# Side-chain swaps in a nanobody against a Rhodococcus cupin

The target is a cupin type-2 domain-containing protein from Rhodococcus.

Target sequence: MHGLDFETGRVEFDPLVDTGEFAPHHKGWIEHVTIECGELEIALEGHSYYLGEGDALYFESDVTHAFRNPGRVMTVAYIVMSGGRQLL

Starting nanobody, numbered sequentially along the chain: QVQLQESGGGLVQAGGSLRLSCAASGTTLSNNPMGWYRQAPGKQREWVAGINYDGRTAYADFVKGRFTISRDNAKNTVFLQMNSLKPEDTAVYYCNRNFARGRNREYPWGKGTQVTVSS

A model of the two together, with the target as the first chain:
Amino acid sequence: MHGLDFETGRVEFDPLVDTGEFAPHHKGWIEHVTIECGELEIALEGHSYYLGEGDALYFESDVTHAFRNPGRVMTVAYIVMSGGRQLL
Amino acid sequence: QVQLQESGGGLVQAGGSLRLSCAASGTTLSNNPMGWYRQAPGKQREWVAGINYDGRTAYADFVKGRFTISRDNAKNTVFLQMNSLKPEDTAVYYCNRNFARGRNREYPWGKGTQVTVSS
Repeated sequence: MHGLDFETGRVEFDPLVDTGEFAPHHKGWIEHVTIECGELEIALEGHSYYLGEGDALYFESDVTHAFRNPGRVMTVAYIVMSGGRQLL
Repeated sequence: QVQLQESGGGLVQAGGSLRLSCAASGTTLSNNPMGWYRQAPGKQREWVAGINYDGRTAYADFVKGRFTISRDNAKNTVFLQMNSLKPEDTAVYYCNRNFARGRNREYPWGKGTQVTVSS
């Protein structure tokens, strides 16, 4: 059986990058994004959220999502992804 | 498999010009933001310029208007026109898609093309 993907860390978004759409993660996955510098567009199933320095957003990532740097400087963000939950 | 092949480098005197080319196979470059990167000996690879699929461009500060990124979608090729070259521009130049280090992946790097600028 496959384990859950778990990603944490510092992400550097080149200017003008568009990651393209990531397929939805399974139910229960969340992502928490904090912007250290630069700007970031987070697209969630056709709706965009724009973050600047010091902004944060967390969202359930069981929908199609993408990240874009609309600016002309590198964006640095910290992203924590986690999934699964224990059912008792 | 995606393969990237850089060309057009060489030896040039300071103040000269070179035009670099990046040909791709196994992908369609017009579907991705593309960029040029460079690596001088003993240094980290650094972003130089980028072009989005809608034609927007961006450049690192050290470019100072001397370089122009462009692409020819029909030839699946990206270019870097480099003018007013300086000795500090000496490096191996690589193309790739612009990417988010730590979130998505670059294509396999090509061998690059050496640019050497003599004073």

All structures and effects on binding are computed, so they are plausible estimates rather than measurements.

1. The swap A100L, in the binder's CDR3, gives a large predicted loss against the starting design, which remains the incumbent. Alanine rests against target F13, whereas the leucine variant cannot be placed reliably on the target. A likely reading is that the space beside F13 fits a methyl group but not a longer, branched side chain.

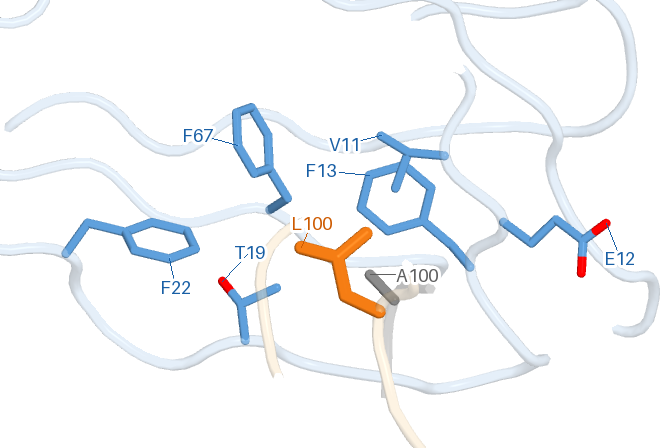
The A100L swap near target V11, F13 and F22, with the old side chain gray, the new one orange and target residues blue. Throughout, dashed lines are the polar contacts of just the one model drawn; some don't hold up in repeat predictions, and the text doesn't count them.

2. With F99H, also in CDR3, the binder underperforms in silico. Phenylalanine only grazes target E12, F13, D14 and V17, yet with the smaller, more polar histidine the binding geometry becomes uncertain. Such light contacts do not explain the loss, and the swap is dropped.

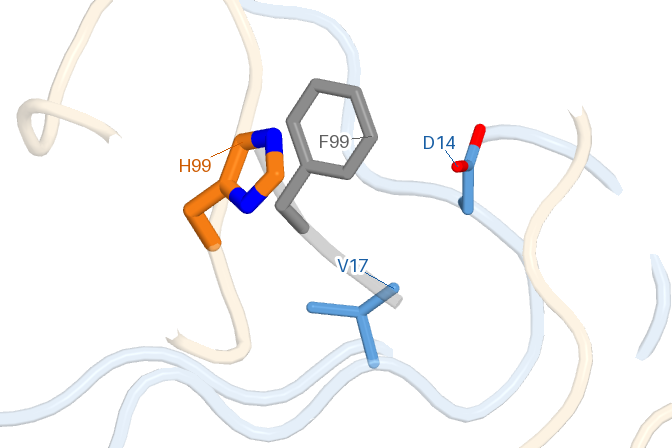
The F99H swap beside target D14 and V17.

3. Together, N98D and R103E in CDR3 are predicted to destabilize the complex greatly. Binder N98 lies against target D14 and V17 and hydrogen-bonds to the P15 backbone. Binder R103 touches target F22 and F67, forms a salt bridge with E31 and hydrogen-bonds to H65. The variant has no dependable placement and is discarded. Repulsion of the new carboxylates by target D14 and E31 is plausible, but neither swap can be blamed separately.

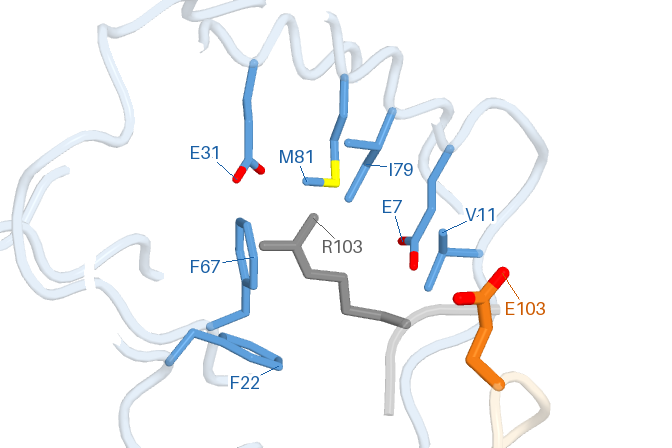
R103E laid onto the incumbent's pose, near target F22, E31 and F67.

4. N52A, in CDR2, leaves predicted binding about the same. Alanine touches target L16 as asparagine does, suggesting that the amide is dispensable. A close approach between the positive charges of binder R56 and target R72 disappears without net benefit, and the incumbent stays.

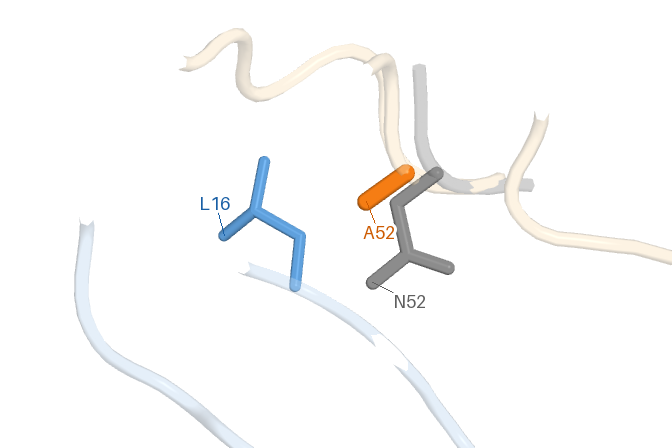
The N52A swap beside target L16.

5. A100G underperforms badly in silico and is not kept. Glycine removes the methyl group that meets target F13, and no trustworthy binding geometry emerges. Since leucine also fares poorly, alanine seems to fill a tight space, and it may restrain CDR3 better than flexible glycine.

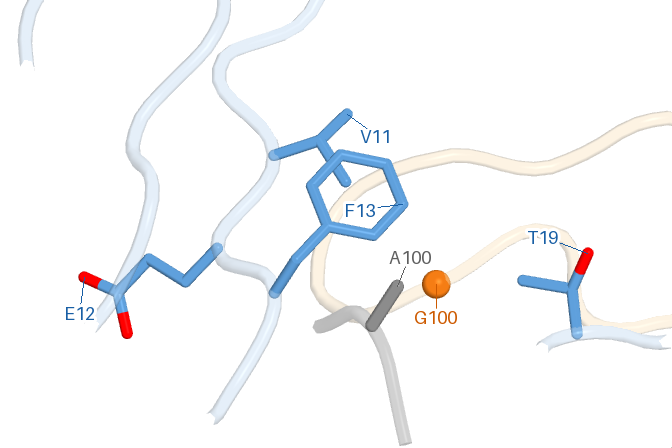
The A100G swap near target V11, E12, F13 and T19.

6. Pairing R56K in CDR2 with R101I in CDR3 brings a large predicted loss. Binder R56 touches target L16 and hydrogen-bonds to the P70 backbone, while binder R101 pairs its backbone with target E12 and forms salt bridges with E12 and D14. Lysine preserves the positive charge and isoleucine does not, so the missing salt bridges are the likelier cause. The discarded variant's placement is too uncertain to confirm this.

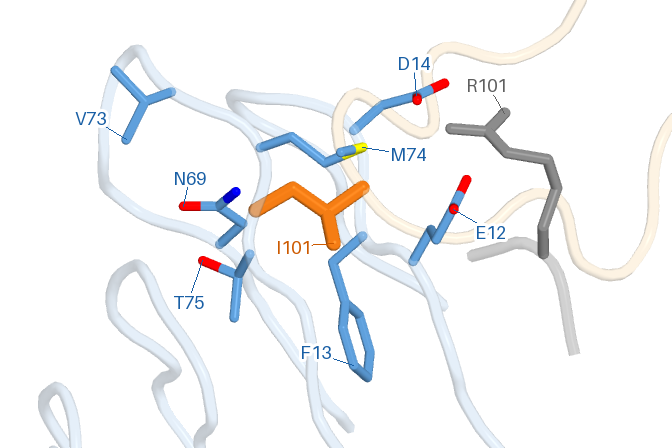
R101I laid onto the incumbent's pose, near target E12 and D14.

7. F99W is predicted to destabilize the complex severely, so the incumbent stands. Phenylalanine makes only glancing contact around target D14 and V17, and with tryptophan the binder finds no clear position. The larger ring may crowd the loop, although size alone cannot account for the loss with histidine.

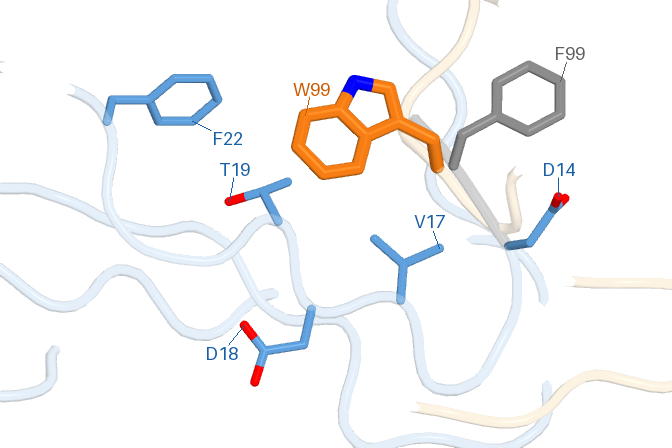
The F99W swap near target D14, V17, T19 and F22.

8. The CDR3 pair F99Q and N104E outperforms the starting design in silico and becomes the incumbent. Binder Q99 uses its backbone to hydrogen-bond with target D14, including a backbone-to-backbone bond, and binder E104 keeps contact with target T19 but leaves F22. Elsewhere, binder D61 gains a salt bridge to target R72, binder N52 and R56 release target L16, and R56 loses its bond to target P70. Closer backbone pairing may explain the gain, but neither swap is tested alone.

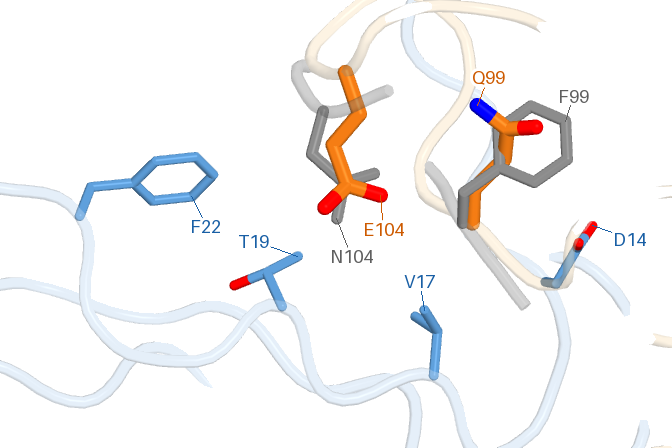
F99Q and N104E with target D14, V17, T19 and F22.

9. N98L yields a predicted gain and is carried forward. In the incumbent, this CDR3 asparagine leans only on target D14, whereas leucine also reaches L16 and V17. A hydrocarbon side chain probably suits these nonpolar neighbors better than an amide. Binder Y53 regains its contact and hydrogen bond with target D18, and binder R56 returns to target L16, while the salt bridge from binder D61 is lost.

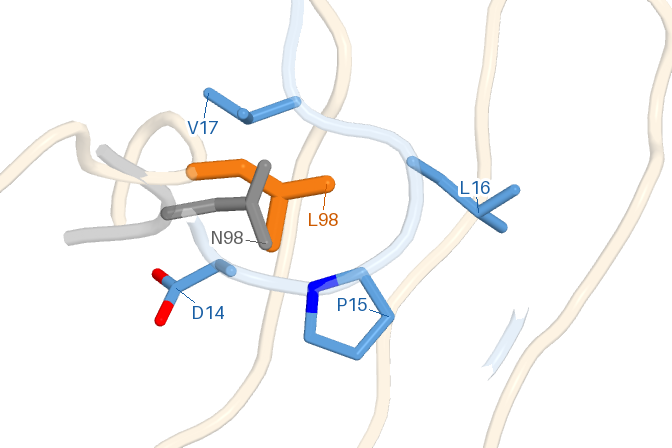
The N98L swap beside target D14, P15, L16 and V17.

10. Combining N52Y in CDR2 with G102F in CDR3 produces a predicted loss. Binder Y52 still touches target L16 and adds a hydrogen bond to the P15 backbone. Binder F102 meets target V11, T19 and F22, where glycine merely skims R10 and V11. However, the binder shifts, bringing its W47 against target R72 and away from D14, and separating its Y53 from target D18. The added bulk seems to cost more than it earns, and neither swap is kept.

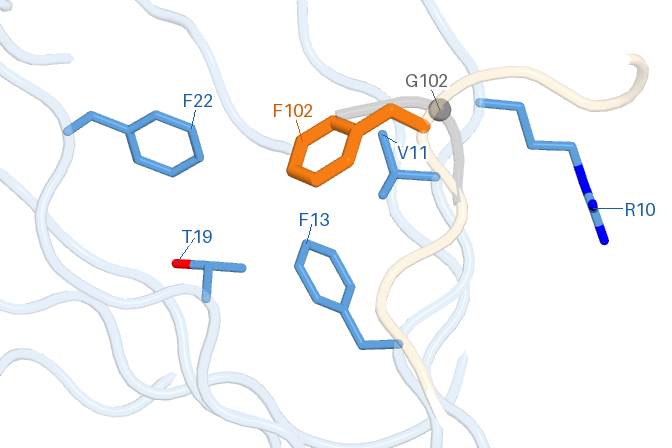
The G102F swap near target V11, T19 and F22.

11. P33L in CDR1 and R103Y in CDR3 are together predicted to stabilize the complex, and both enter the incumbent. Tyrosine retains arginine's contacts with target V11, F22 and F67 and a hydrogen bond to H65. It also reaches target I79 and replaces the E31 salt bridge with close contact and a hydrogen bond. A ring with a polar tip appears well matched to this mixed pocket, though the credit may be shared with binder residue 33, which moves from target V17 to D18. Binder W47 gains target M74, while binder R97 and E104 let go of target T19.

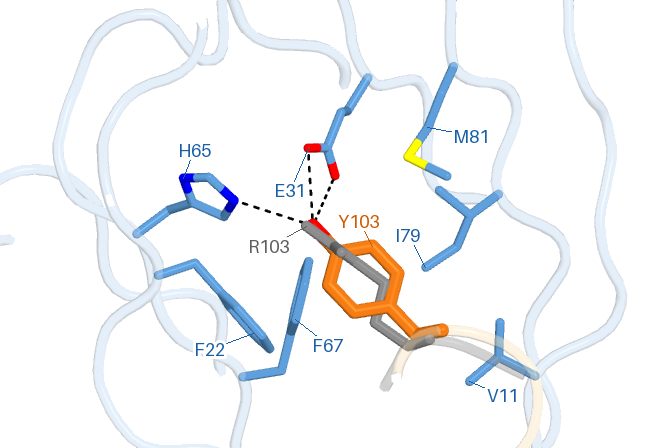
The R103Y swap among target V11, F22, E31, H65, F67 and I79.

12. With Q99E and Y103G, the binder underperforms the incumbent by a wide margin in silico. Glycine strips away the ring and hydroxyl that engage target F22, F67, E31 and H65. Glutamate adds negative charge where the binder's backbone bonds to acidic target D14. Either could explain why this variant cannot be positioned with confidence, and both are dropped.

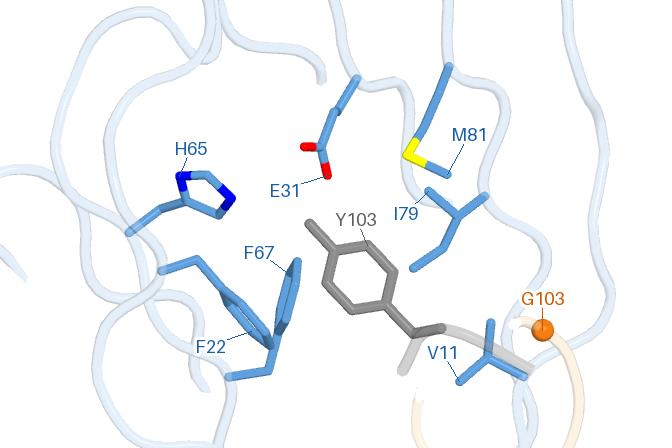
Y103G laid onto the incumbent's pose, among target F22, E31, H65 and F67.

13. The CDR2 swap R56E makes no appreciable predicted difference and is not adopted. In the incumbent, arginine touches target L16 and bonds to the P70 backbone, but sits near the like charge of target R72. Glutamate only brushes L16 and R72, so relief from repulsion may offset the lost contacts.

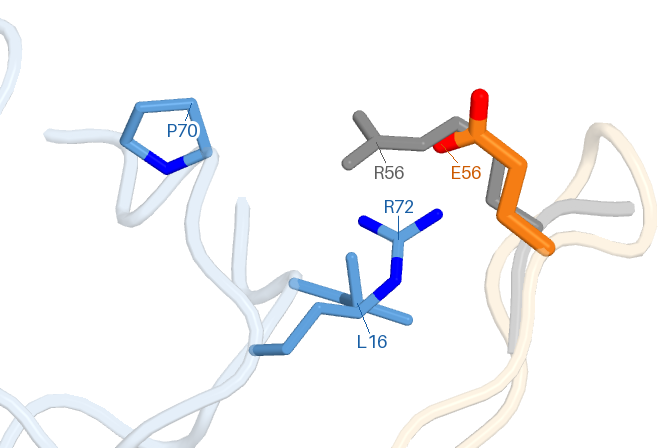
The R56E swap near target L16, P70 and R72.

14. A58W in CDR2, together with Y103I, causes a large predicted loss. Tryptophan contacts target L16 and R72, as alanine does. Isoleucine keeps target V11, F22 and F67 and adds F13, but gives up I79 and the hydrogen bonds to E31 and H65. Binder L33, W47 and R56 also part from target D18, M74 and L16, respectively. Lost polar bonds, tryptophan's bulk or both may be responsible, and the incumbent stays.

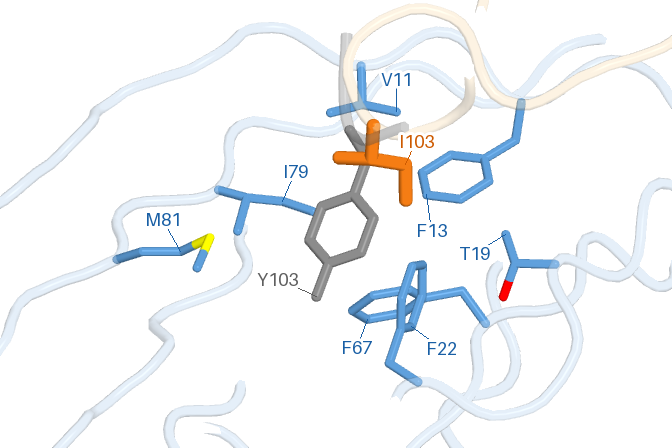
The Y103I swap among target V11, F13, F22, F67 and I79.

15. A variant with L33S in CDR1 and Y53S in CDR2 roughly ties the incumbent in silico and does not replace it. Both old side chains lie against target D18. Binder S33 instead touches target V17 and hydrogen-bonds to the D18 backbone, while S53 makes no lasting contact. Elsewhere, binder R101 settles against target E12, binder E104 bonds to target H25 but nears the like-charged E31, and binder W47 loses target M74. These changes may cancel out.

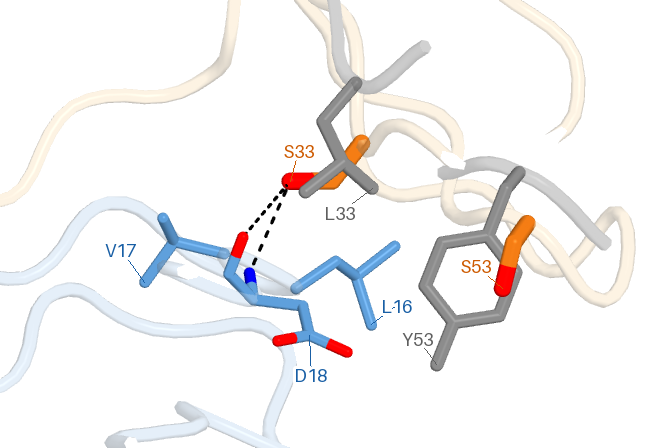
L33S and Y53S beside target L16, V17 and D18.

16. The CDR3 swaps L98I and A100V are predicted to destabilize the complex markedly and are discarded. Isoleucine keeps leucine's contacts with target D14, L16 and V17, and valine touches target V17 as well as F13. Yet binder W47 loses target M74, and binder R56 loses target L16 and P70. Branching next to the backbone may disturb how the loop sits. That fits the earlier sensitivity of position 100, although valine's effect is not isolated.

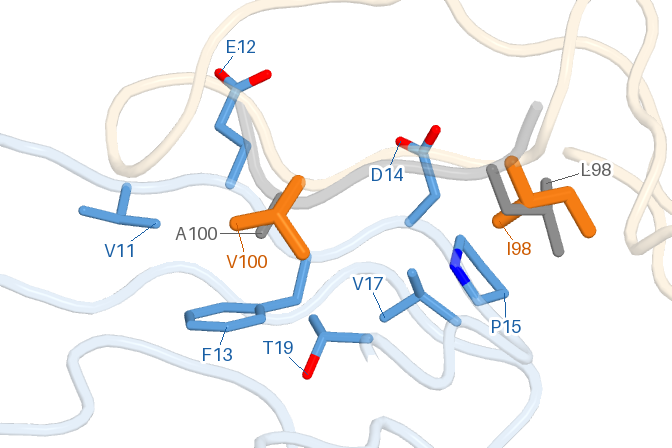
L98I and A100V near target F13, D14 and V17.

17. R105P, further along CDR3, is neutral in silico. Neither residue has a persistent contact with the target, and the loop apparently tolerates proline's rigid backbone here. The incumbent keeps arginine.

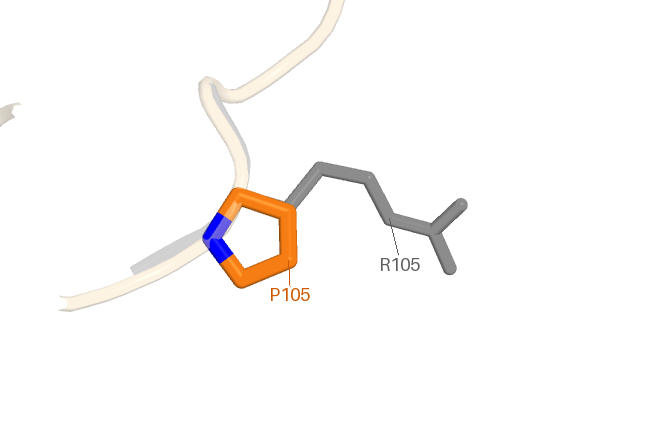
The R105P swap, with no target residue close enough to draw.

18. Y53S on its own brings neither a predicted gain nor a loss, so tyrosine stays. Serine forfeits the contact and hydrogen bond with target D18, this time without a swap at binder position 33 to compensate. That interaction probably contributes little, perhaps because water can satisfy the aspartate equally well.

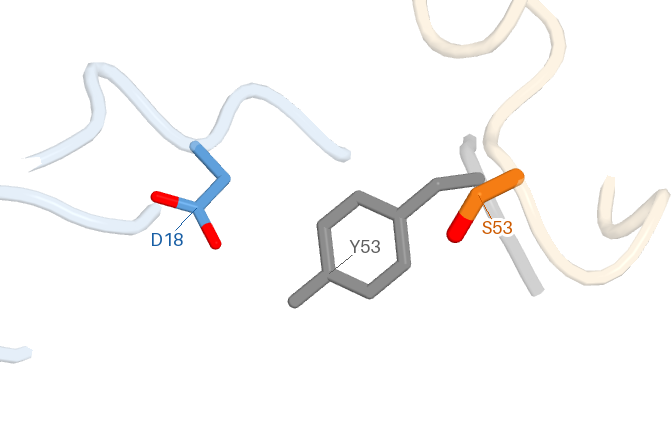
The Y53S swap beside target D18.

19. D54E, in CDR2, leaves the predicted stability of the complex essentially unchanged. The swap lengthens the side chain while preserving its charge, and neither residue engages the target consistently. The incumbent is retained.

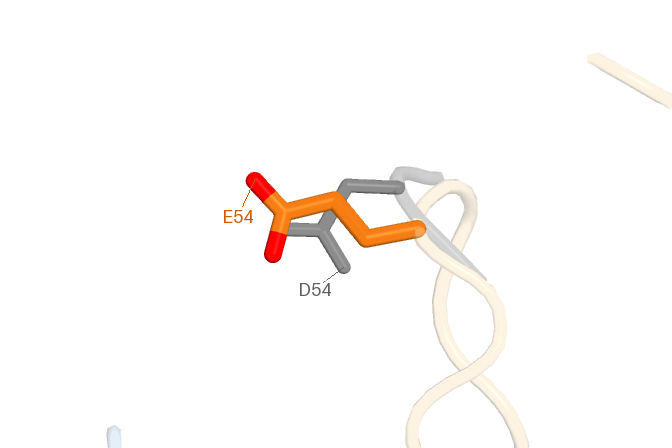
The D54E swap, with no target residue near enough to show.

The best design overall comes from trial 11 and carries P33L, N98L, F99Q, R103Y and N104E. It far outperforms the starting design in silico, and its interface is predicted with confidence.

Final sequence: QVQLQESGGGLVQAGGSLRLSCAASGTTLSNNLMGWYRQAPGKQREWVAGINYDGRTAYADFVKGRFTISRDNAKNTVFLQMNSLKPEDTAVYYCNRLQARGYEREYPWGKGTQVTVSS

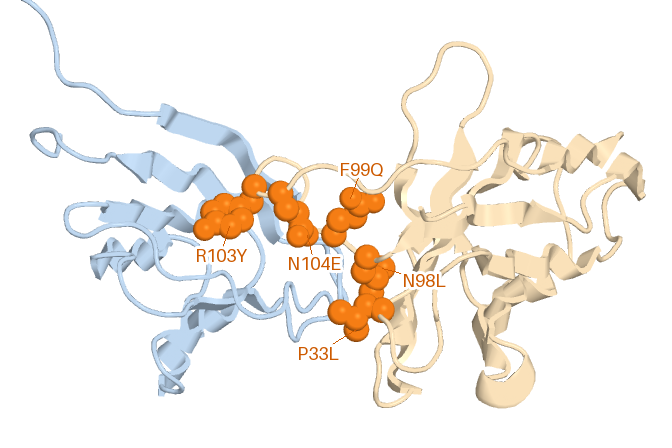
The whole final complex, with the target pale blue, the binder pale orange and side chains that differ from the start as orange spheres.

The predictions favor a binder whose CDR3 runs along target E12 to V17. They prefer leucine at binder position 98, against target L16 and V17, and alanine at 100, against target F13. Binder Q99 and R101 supply backbone hydrogen bonds, with arginine's charge matching target E12 and D14. Tyrosine at 103 fills the pocket lined by target V11, F22, F67 and I79 while bonding to E31 and H65. Support for Q99, R101 and Y103 comes only from paired swaps.

Binder framework residues Y37 and W47, never varied, flank target D14, and CDR2 covers target L16 and R72. Binder positions 52, 53, 54, 56 and 105 each tolerate a swap with little predicted effect. The predictions disfavor leucine or glycine at 100 and histidine or tryptophan at 99. Less certainly, they also disfavor acids at 98 or 103, loss of the charge at 101 or the polar tip at 103, and large rings at 52, 58 or 102.